Biochemist: The target is a nuclear transport factor 2 family protein from Actinomycetota.

Target sequence: MSTDQPETIQERNKQIVARYWEALYSHDWDEIASFFTATANYVDTGLGETLGGAHGPDEIVARLYLGLDPVQEHNHVEGRMIAEDHFVVTEHAEEWVFHTGERVVHPFTSVMELTDDGLIQRWWDYSNLPNLTDNAPQWWLEHIAAGWRE

Starting minibinder: MKFPGIKDEKVEEFMTRLVDQLKKRGVDNEKILKIALRVVKIAYKVQGLPFDEEEVIKLLKEEAQ

Structure prediction before any mutation:
Amino acid sequence: MSTDQPETIQERNKQIVARYWEALYSHDWDEIASFFTATANYVDTGLGETLGGAHGPDEIVARLYLGLDPVQEHNHVEGRMIAEDHFVVTEHAEEWVFHTGERVVHPFTSVMELTDDGLIQRWWDYSNLPNLTDNAPQWWLEHIAAGWRE
Amino acid sequence: MKFPGIKDEKVEEFMTRLVDQLKKRGVDNEKILKIALRVVKIAYKVQGLPFDEEEVIKLLKEEAQ
Repeated sequence: MSTDQPETIQERNKQIVARYWEALYSHDWDEIASFFTATANYVDTGLGETLGGAHGPDEIVARLYLGLDPVQEHNHVEGRMIAEDHFVVTEHAEEWVFHTGERVVHPFTSVMELTDDGLIQRWWDYSNLPNLTDNAPQWWLEHIAAGWRE
Repeated sequence: MKFPGIKDEKVEEFMTRLVDQLKKRGVDNEKILKIALRVVKIAYKVQGLPFDEEEVIKLLKEEAQ
């Protein structure tokens, strides 16, 4: 986009979300937390709000860390991003490579709502969750179950 | 299977699929029960509901049949 034109709210929001994905796939946990409002709501819709929800940056990071820290490679497969008003939708995928040899490419759609100040207030992921859980190694499934916040 | 008091159908859906997947992997029934029980316990905790371990074990064993 031209740097000589006023940035639209949609352009600003897409840039913020693009930087968020860079932070996420770099596993920069402090930077990841900084993108969220104090009351931000994350949901993995494959698990639903009960098992798949997190509230606020600390819970969101803890959830992301639990699932992602033991993964050998976590690669972003960039896709399309659209924005309207304060909503940003990213249609993308990720590649998970486990040290035990499993490899999963997981398509998903992320729907985010940003505040006027450019913080993420809501982030819901839509995917076919069995694509990940059916192909992930047994030790990872046990790790998630054991470390799920108590 | 329905877990008493849990009003999120995604819990039932996920638990059914998890048990089926673990069976397909050849995980023994005792380990499946341990894994499933821990996940259901979390669901009750998140919903702020009392957790009756013996009742949930009964429900999980019935589903495994």

Structural biologist: Every structure and binding outcome here comes from prediction, not measurement.

Biochemist: What does the first step, I42E, do?

Structural biologist: Predicted affinity is about the same, so the starting design remains the reference. In the binder's second helix, Glu42 rests against target Trp148 as isoleucine does, which may be why the charge is tolerated.

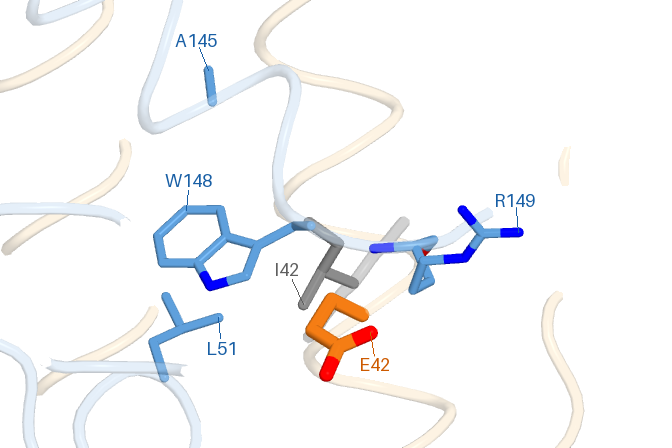
I42E near target Leu51 and Trp148, with the old side chain gray, the new one orange and target residues blue. Dashes in these pictures mark polar contacts in a single prediction; the text counts only contacts that most of the models share.

Biochemist: What about D8N/R25K/V39A/K45A?

Structural biologist: Predicted affinity decreases sharply, and the binder cannot be placed reliably. In the reference, its Asp8 hydrogen-bonds to target Thr50, its Arg25 and Lys45 bond to the target backbone, and its Val39 touches target Leu51, Ala145 and Trp148. No single mutation can be blamed.

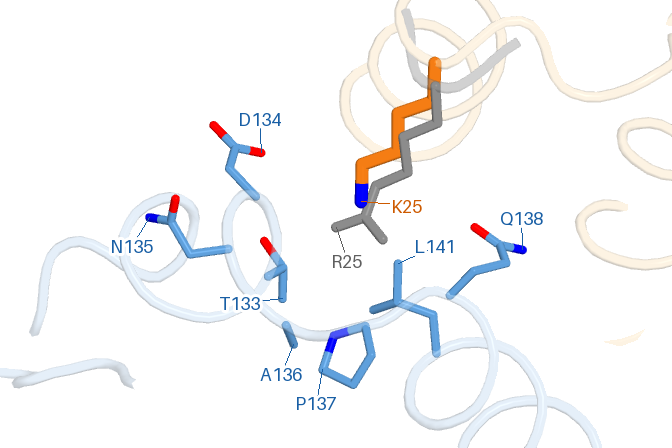
R25K overlaid on the earlier pose, near target Thr133, Asp134 and Ala136.

Biochemist: And V46K, in the second helix?

Structural biologist: Predicted affinity increases, making this the reference. Lysine keeps valine's contact with target Thr50. Elsewhere, binder Val27 reaches target Gln138, binder Ala43 meets target Leu51, and binder Arg38 bonds to the backbone of target Trp148. The benefit may lie in this adjusted fit.

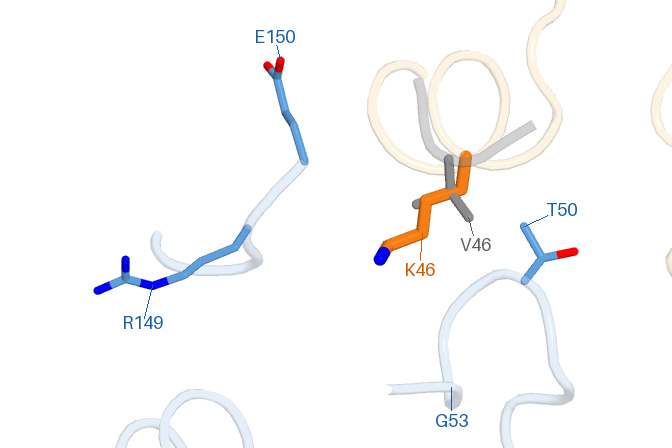
V46K near target Thr50, Arg149 and Glu150.

Biochemist: How does F14L fare in the first helix?

Structural biologist: It decreases predicted affinity. Binder Phe14 spans target Leu47 and Leu129, whereas leucine reaches only Leu47. The larger ring seems needed to bridge this hydrophobic patch, and it stays.

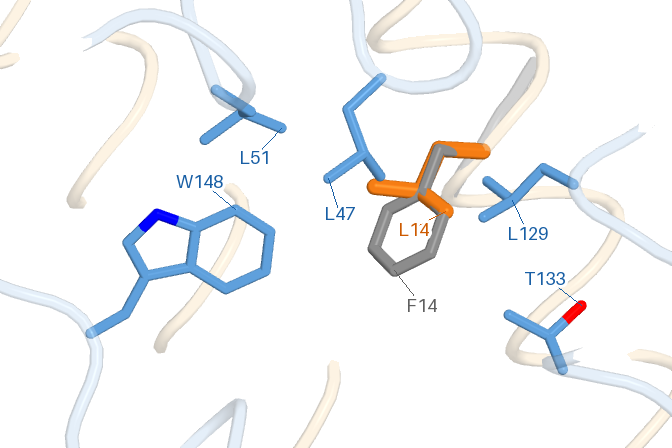
F14L near target Leu47 and Leu129.

Biochemist: What happens with K46S?

Structural biologist: There is a large decrease in predicted affinity, so Lys46 stays. Serine trades packing against target Thr50 for a hydrogen bond to its backbone, and binder Arg38 loses its salt bridge to target Glu150. The new bond apparently cannot repay those losses.

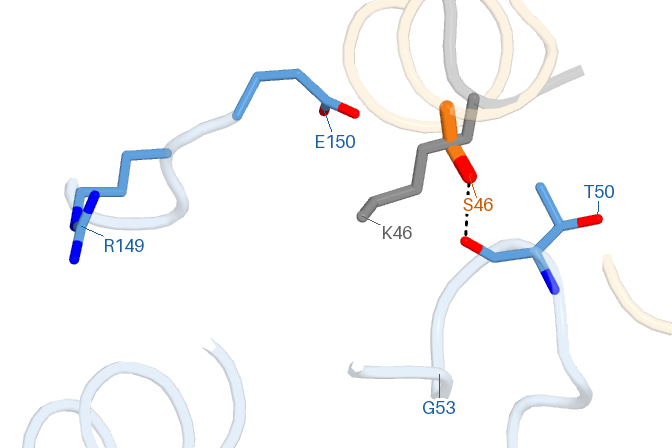
K46S near target Thr50 and Glu150.

Biochemist: And I42V?

Structural biologist: Predicted affinity increases, and the mutation joins V46K in the reference. Isoleucine touches target Trp148 and Glu150, while valine touches Trp148 and Leu51. The smaller side chain may settle better against those hydrophobic residues, even though binder Lys45 loses its salt bridge to target Glu150.

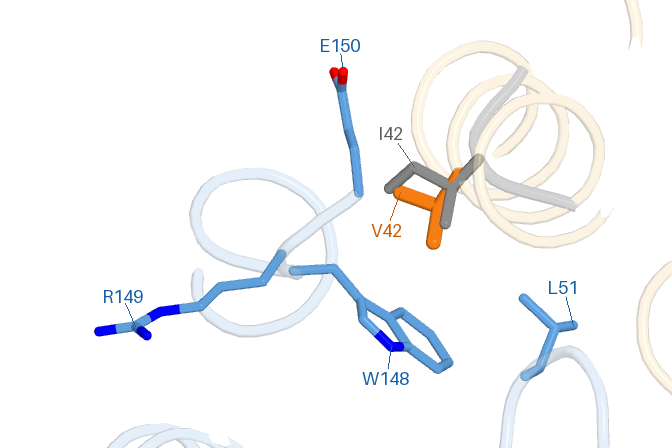
I42V near target Leu51, Trp148 and Glu150.

Biochemist: What about K41R, next door?

Structural biologist: Predicted affinity holds steady, and so does the reference. Either side chain forms a salt bridge with target Glu150, suggesting that the two positive groups are interchangeable here.

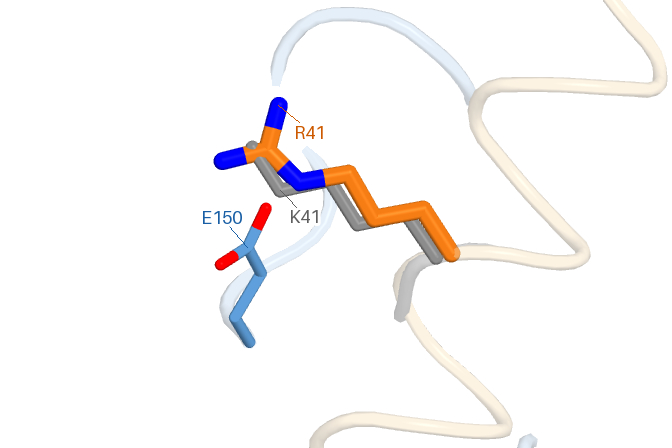
K41R beside target Glu150.

Biochemist: What comes of K10F/V11I/Q21N/V42K?

Structural biologist: A steep decrease in predicted affinity, so the set is dropped. In the reference, binder Lys10 and Val11 lie along the target's Leu47 to Leu51 loop, binder Gln21 meets target Asp134, and binder Val42 has hydrophobic partners. A lysine there might be costly, but without a dependable pose the cause stays open.

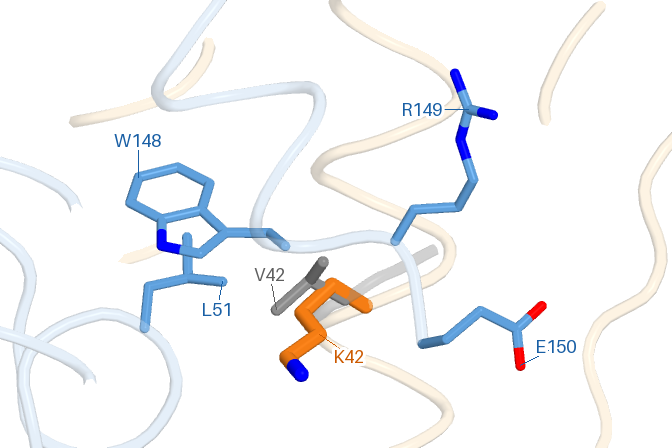
V42K near target Leu51 and Trp148.

Biochemist: And Q21S alone?

Structural biologist: Predicted affinity hardly moves, and the mutation is not kept. In the first helix, glutamine's packing against target Asp134 gives way to a hydrogen bond from serine, apparently an even trade.

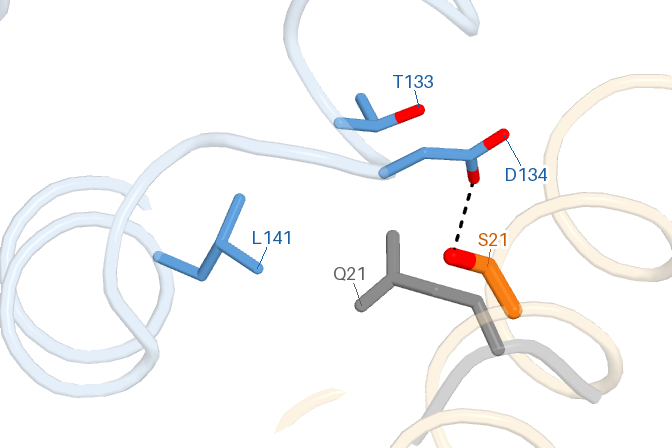
Q21S near target Thr133 and Asp134.

Biochemist: What does R17I do, one helical turn earlier?

Structural biologist: It leaves predicted affinity about level, and the reference stands. Isoleucine retains arginine's contact with target Pro130 but gives up the salt bridge to Asp134, so that bridge seems dispensable.

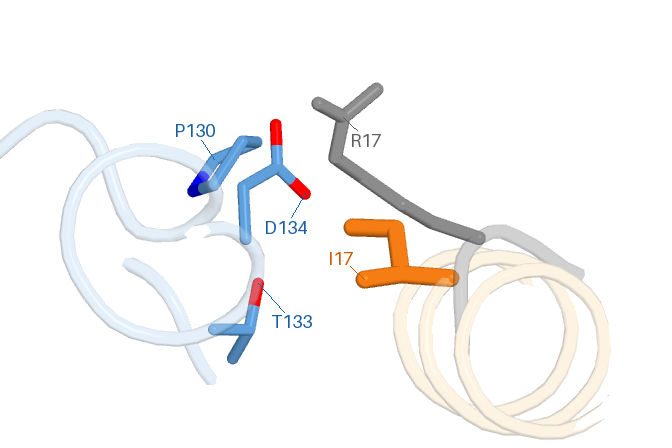
R17I near target Pro130 and Asp134.

Biochemist: And Q47L, in the second helix?

Structural biologist: Predicted affinity shows no real change, so binder Gln47 stays. Leucine still leans on target Thr50 but cannot make glutamine's hydrogen bond, and binder Asp8 loses some contact with that threonine. The contacts do not explain why this costs so little.

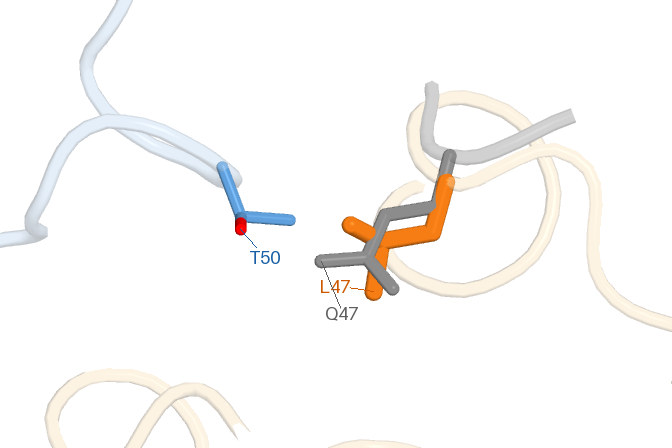
Q47L beside target Thr50.

Biochemist: How does K10R/R17Y/R25F/V27F compare?

Structural biologist: Predicted affinity decreases greatly, and none of the mutations is kept. Binder Arg10 and Tyr17 make new hydrogen bonds, and position 27 moves from target Gln138 to Glu142. However, the Phe25 ring cannot replace arginine's bonds to the backbone of target Thr133, Asp134 and Ala136, and binder Phe14 leaves target Leu129. Either loss could matter, but this step isolates neither.

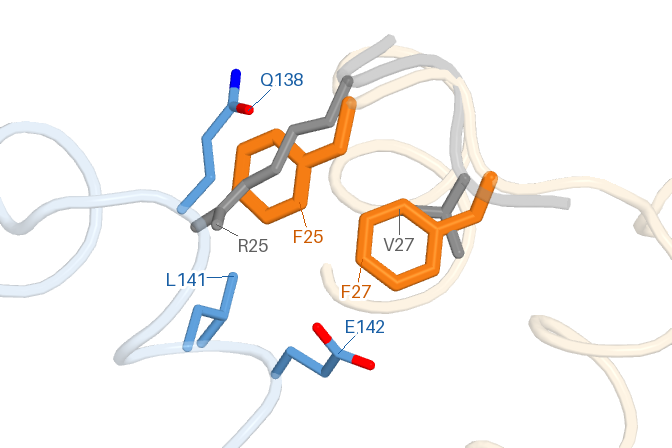
R25F/V27F near target Gln138, Leu141 and Glu142, with the old binder overlaid on the new pose.

Biochemist: What about V39Y?

Structural biologist: Predicted affinity decreases, so Val39 remains in the second helix. Tyrosine keeps target Ala145 and Trp148, adds Ile144 and bonds to the Leu141 backbone, but loses Leu51. Binder Arg38 also loses its bonds to target Trp148 and Glu150, suggesting that the bulky ring disturbs its neighbor.

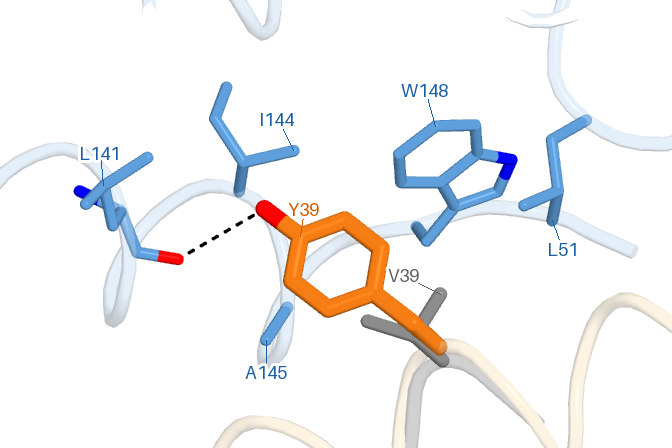
V39Y near target Leu51, Leu141, Ile144 and Trp148.

Biochemist: What does F14L do now that the reference carries Val42?

Structural biologist: This time the decrease in predicted affinity is large, with no trustworthy binding pose. Binder Phe14 is retained, and its bridge between target Leu47 and Leu129 again looks important.

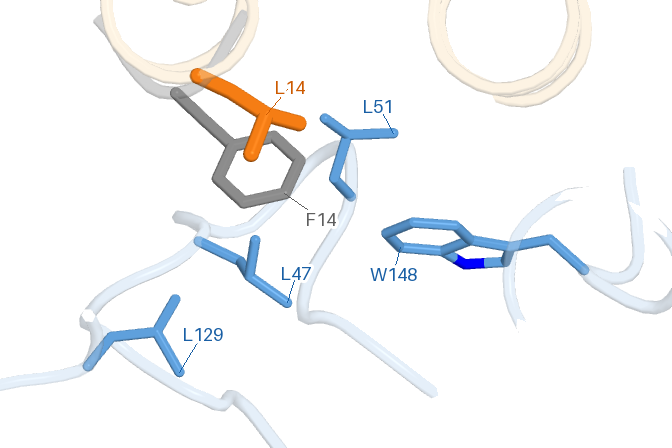
F14L overlaid on the earlier pose, near target Leu47 and Leu129.

Biochemist: And R17I/Q21S/R25K/L59I?

Structural biologist: Predicted affinity increases, and all four enter the reference. Binder Ile17 touches target Pro130 and Thr133, while binder Ser21 hydrogen-bonds to target Thr133 and Asp134. The salt bridge to Asp134 passes from binder Arg17 to Lys24. Binder Lys25 preserves arginine's backbone bonds and adds packing against target Gln138 and Leu141. Position 59, in the third helix, has no lasting target contact before or after. Since R17I and Q21S are each neutral alone, the gain may come from the combination or from the other mutations.

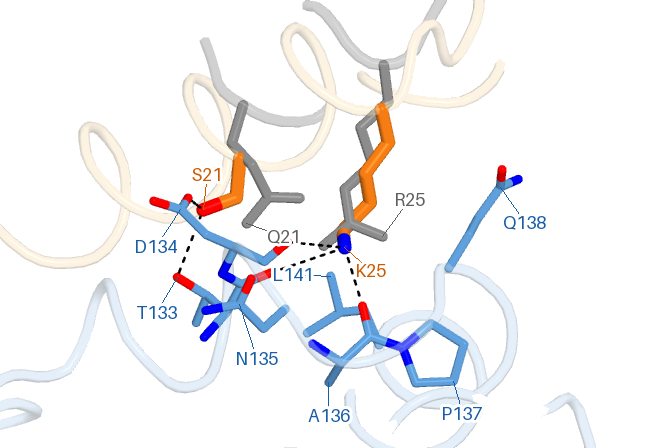
R25K/Q21S near target Thr133, Asp134, Gln138 and Leu141.

Biochemist: What follows from F14L/V27S/I35F/V42R?

Structural biologist: Predicted affinity decreases steeply, so the reference stands. Binder Ser27 bonds to target Gln138, binder Phe35 adds target Leu141 and Ala145, and binder Arg42 bonds to the backbone of target Arg149. But position 14 loses target Leu129 and Trp148, and binder Lys10, Val11 and Leu18 also shed contacts. F14L is a plausible contributor, given its effect alone, though the others may share the blame.

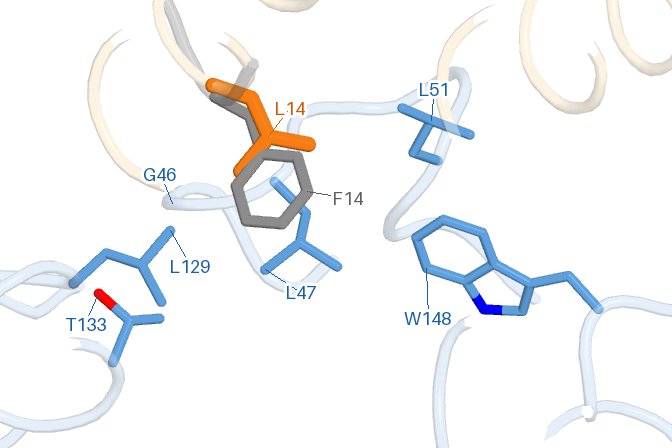
F14L near target Leu47, Leu51, Leu129 and Trp148.

Biochemist: Which design is best overall?

Structural biologist: The one carrying R17I/Q21S/R25K/I42V/V46K/L59I. Its predicted affinity is far above the starting design's, and its interface is modelled with confidence.

Final sequence: MKFPGIKDEKVEEFMTILVDSLKKKGVDNEKILKIALRVVKVAYKKQGLPFDEEEVIKILKEEAQ

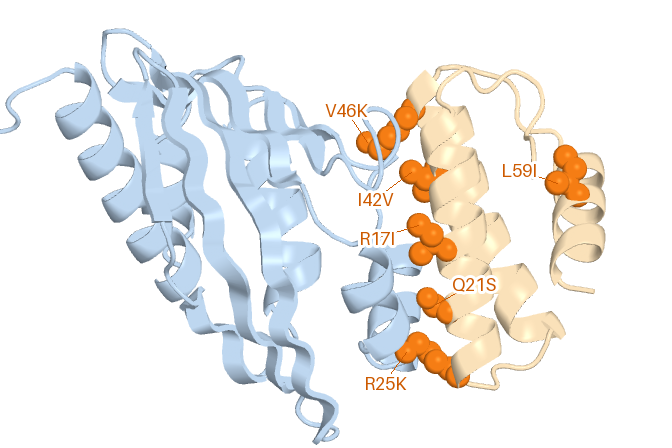
The final complex, with the target pale blue, the binder pale orange and side chains that differ from the start as orange spheres.

Biochemist: So what does this target want from a binder?

Structural biologist: The predictions favor a hydrophobic center, with the binder's aromatic Phe14 spanning target Leu47, Leu129 and Trp148, and compact valines at 11, 39 and 42 around target Leu51.

Around that center, they favor binder Lys46 beside target Thr50 and Glu150, and binder Arg38 bonding to the target backbone and Glu150. Along the target's Pro130 to Ala136 stretch, the favored binder combination is hydrophobic Ile17, small polar Ser21 and a long, positive hydrogen-bond donor at 25. Binder positions 41 and 47 appear more forgiving.

The predictions argue against leucine at 14, tyrosine at 39 and serine at 46. Positive charge at 42 and an aromatic ring at 25 are suspect too, though they appear only alongside other mutations. A new hydrogen bond seldom seems to help when it costs established packing.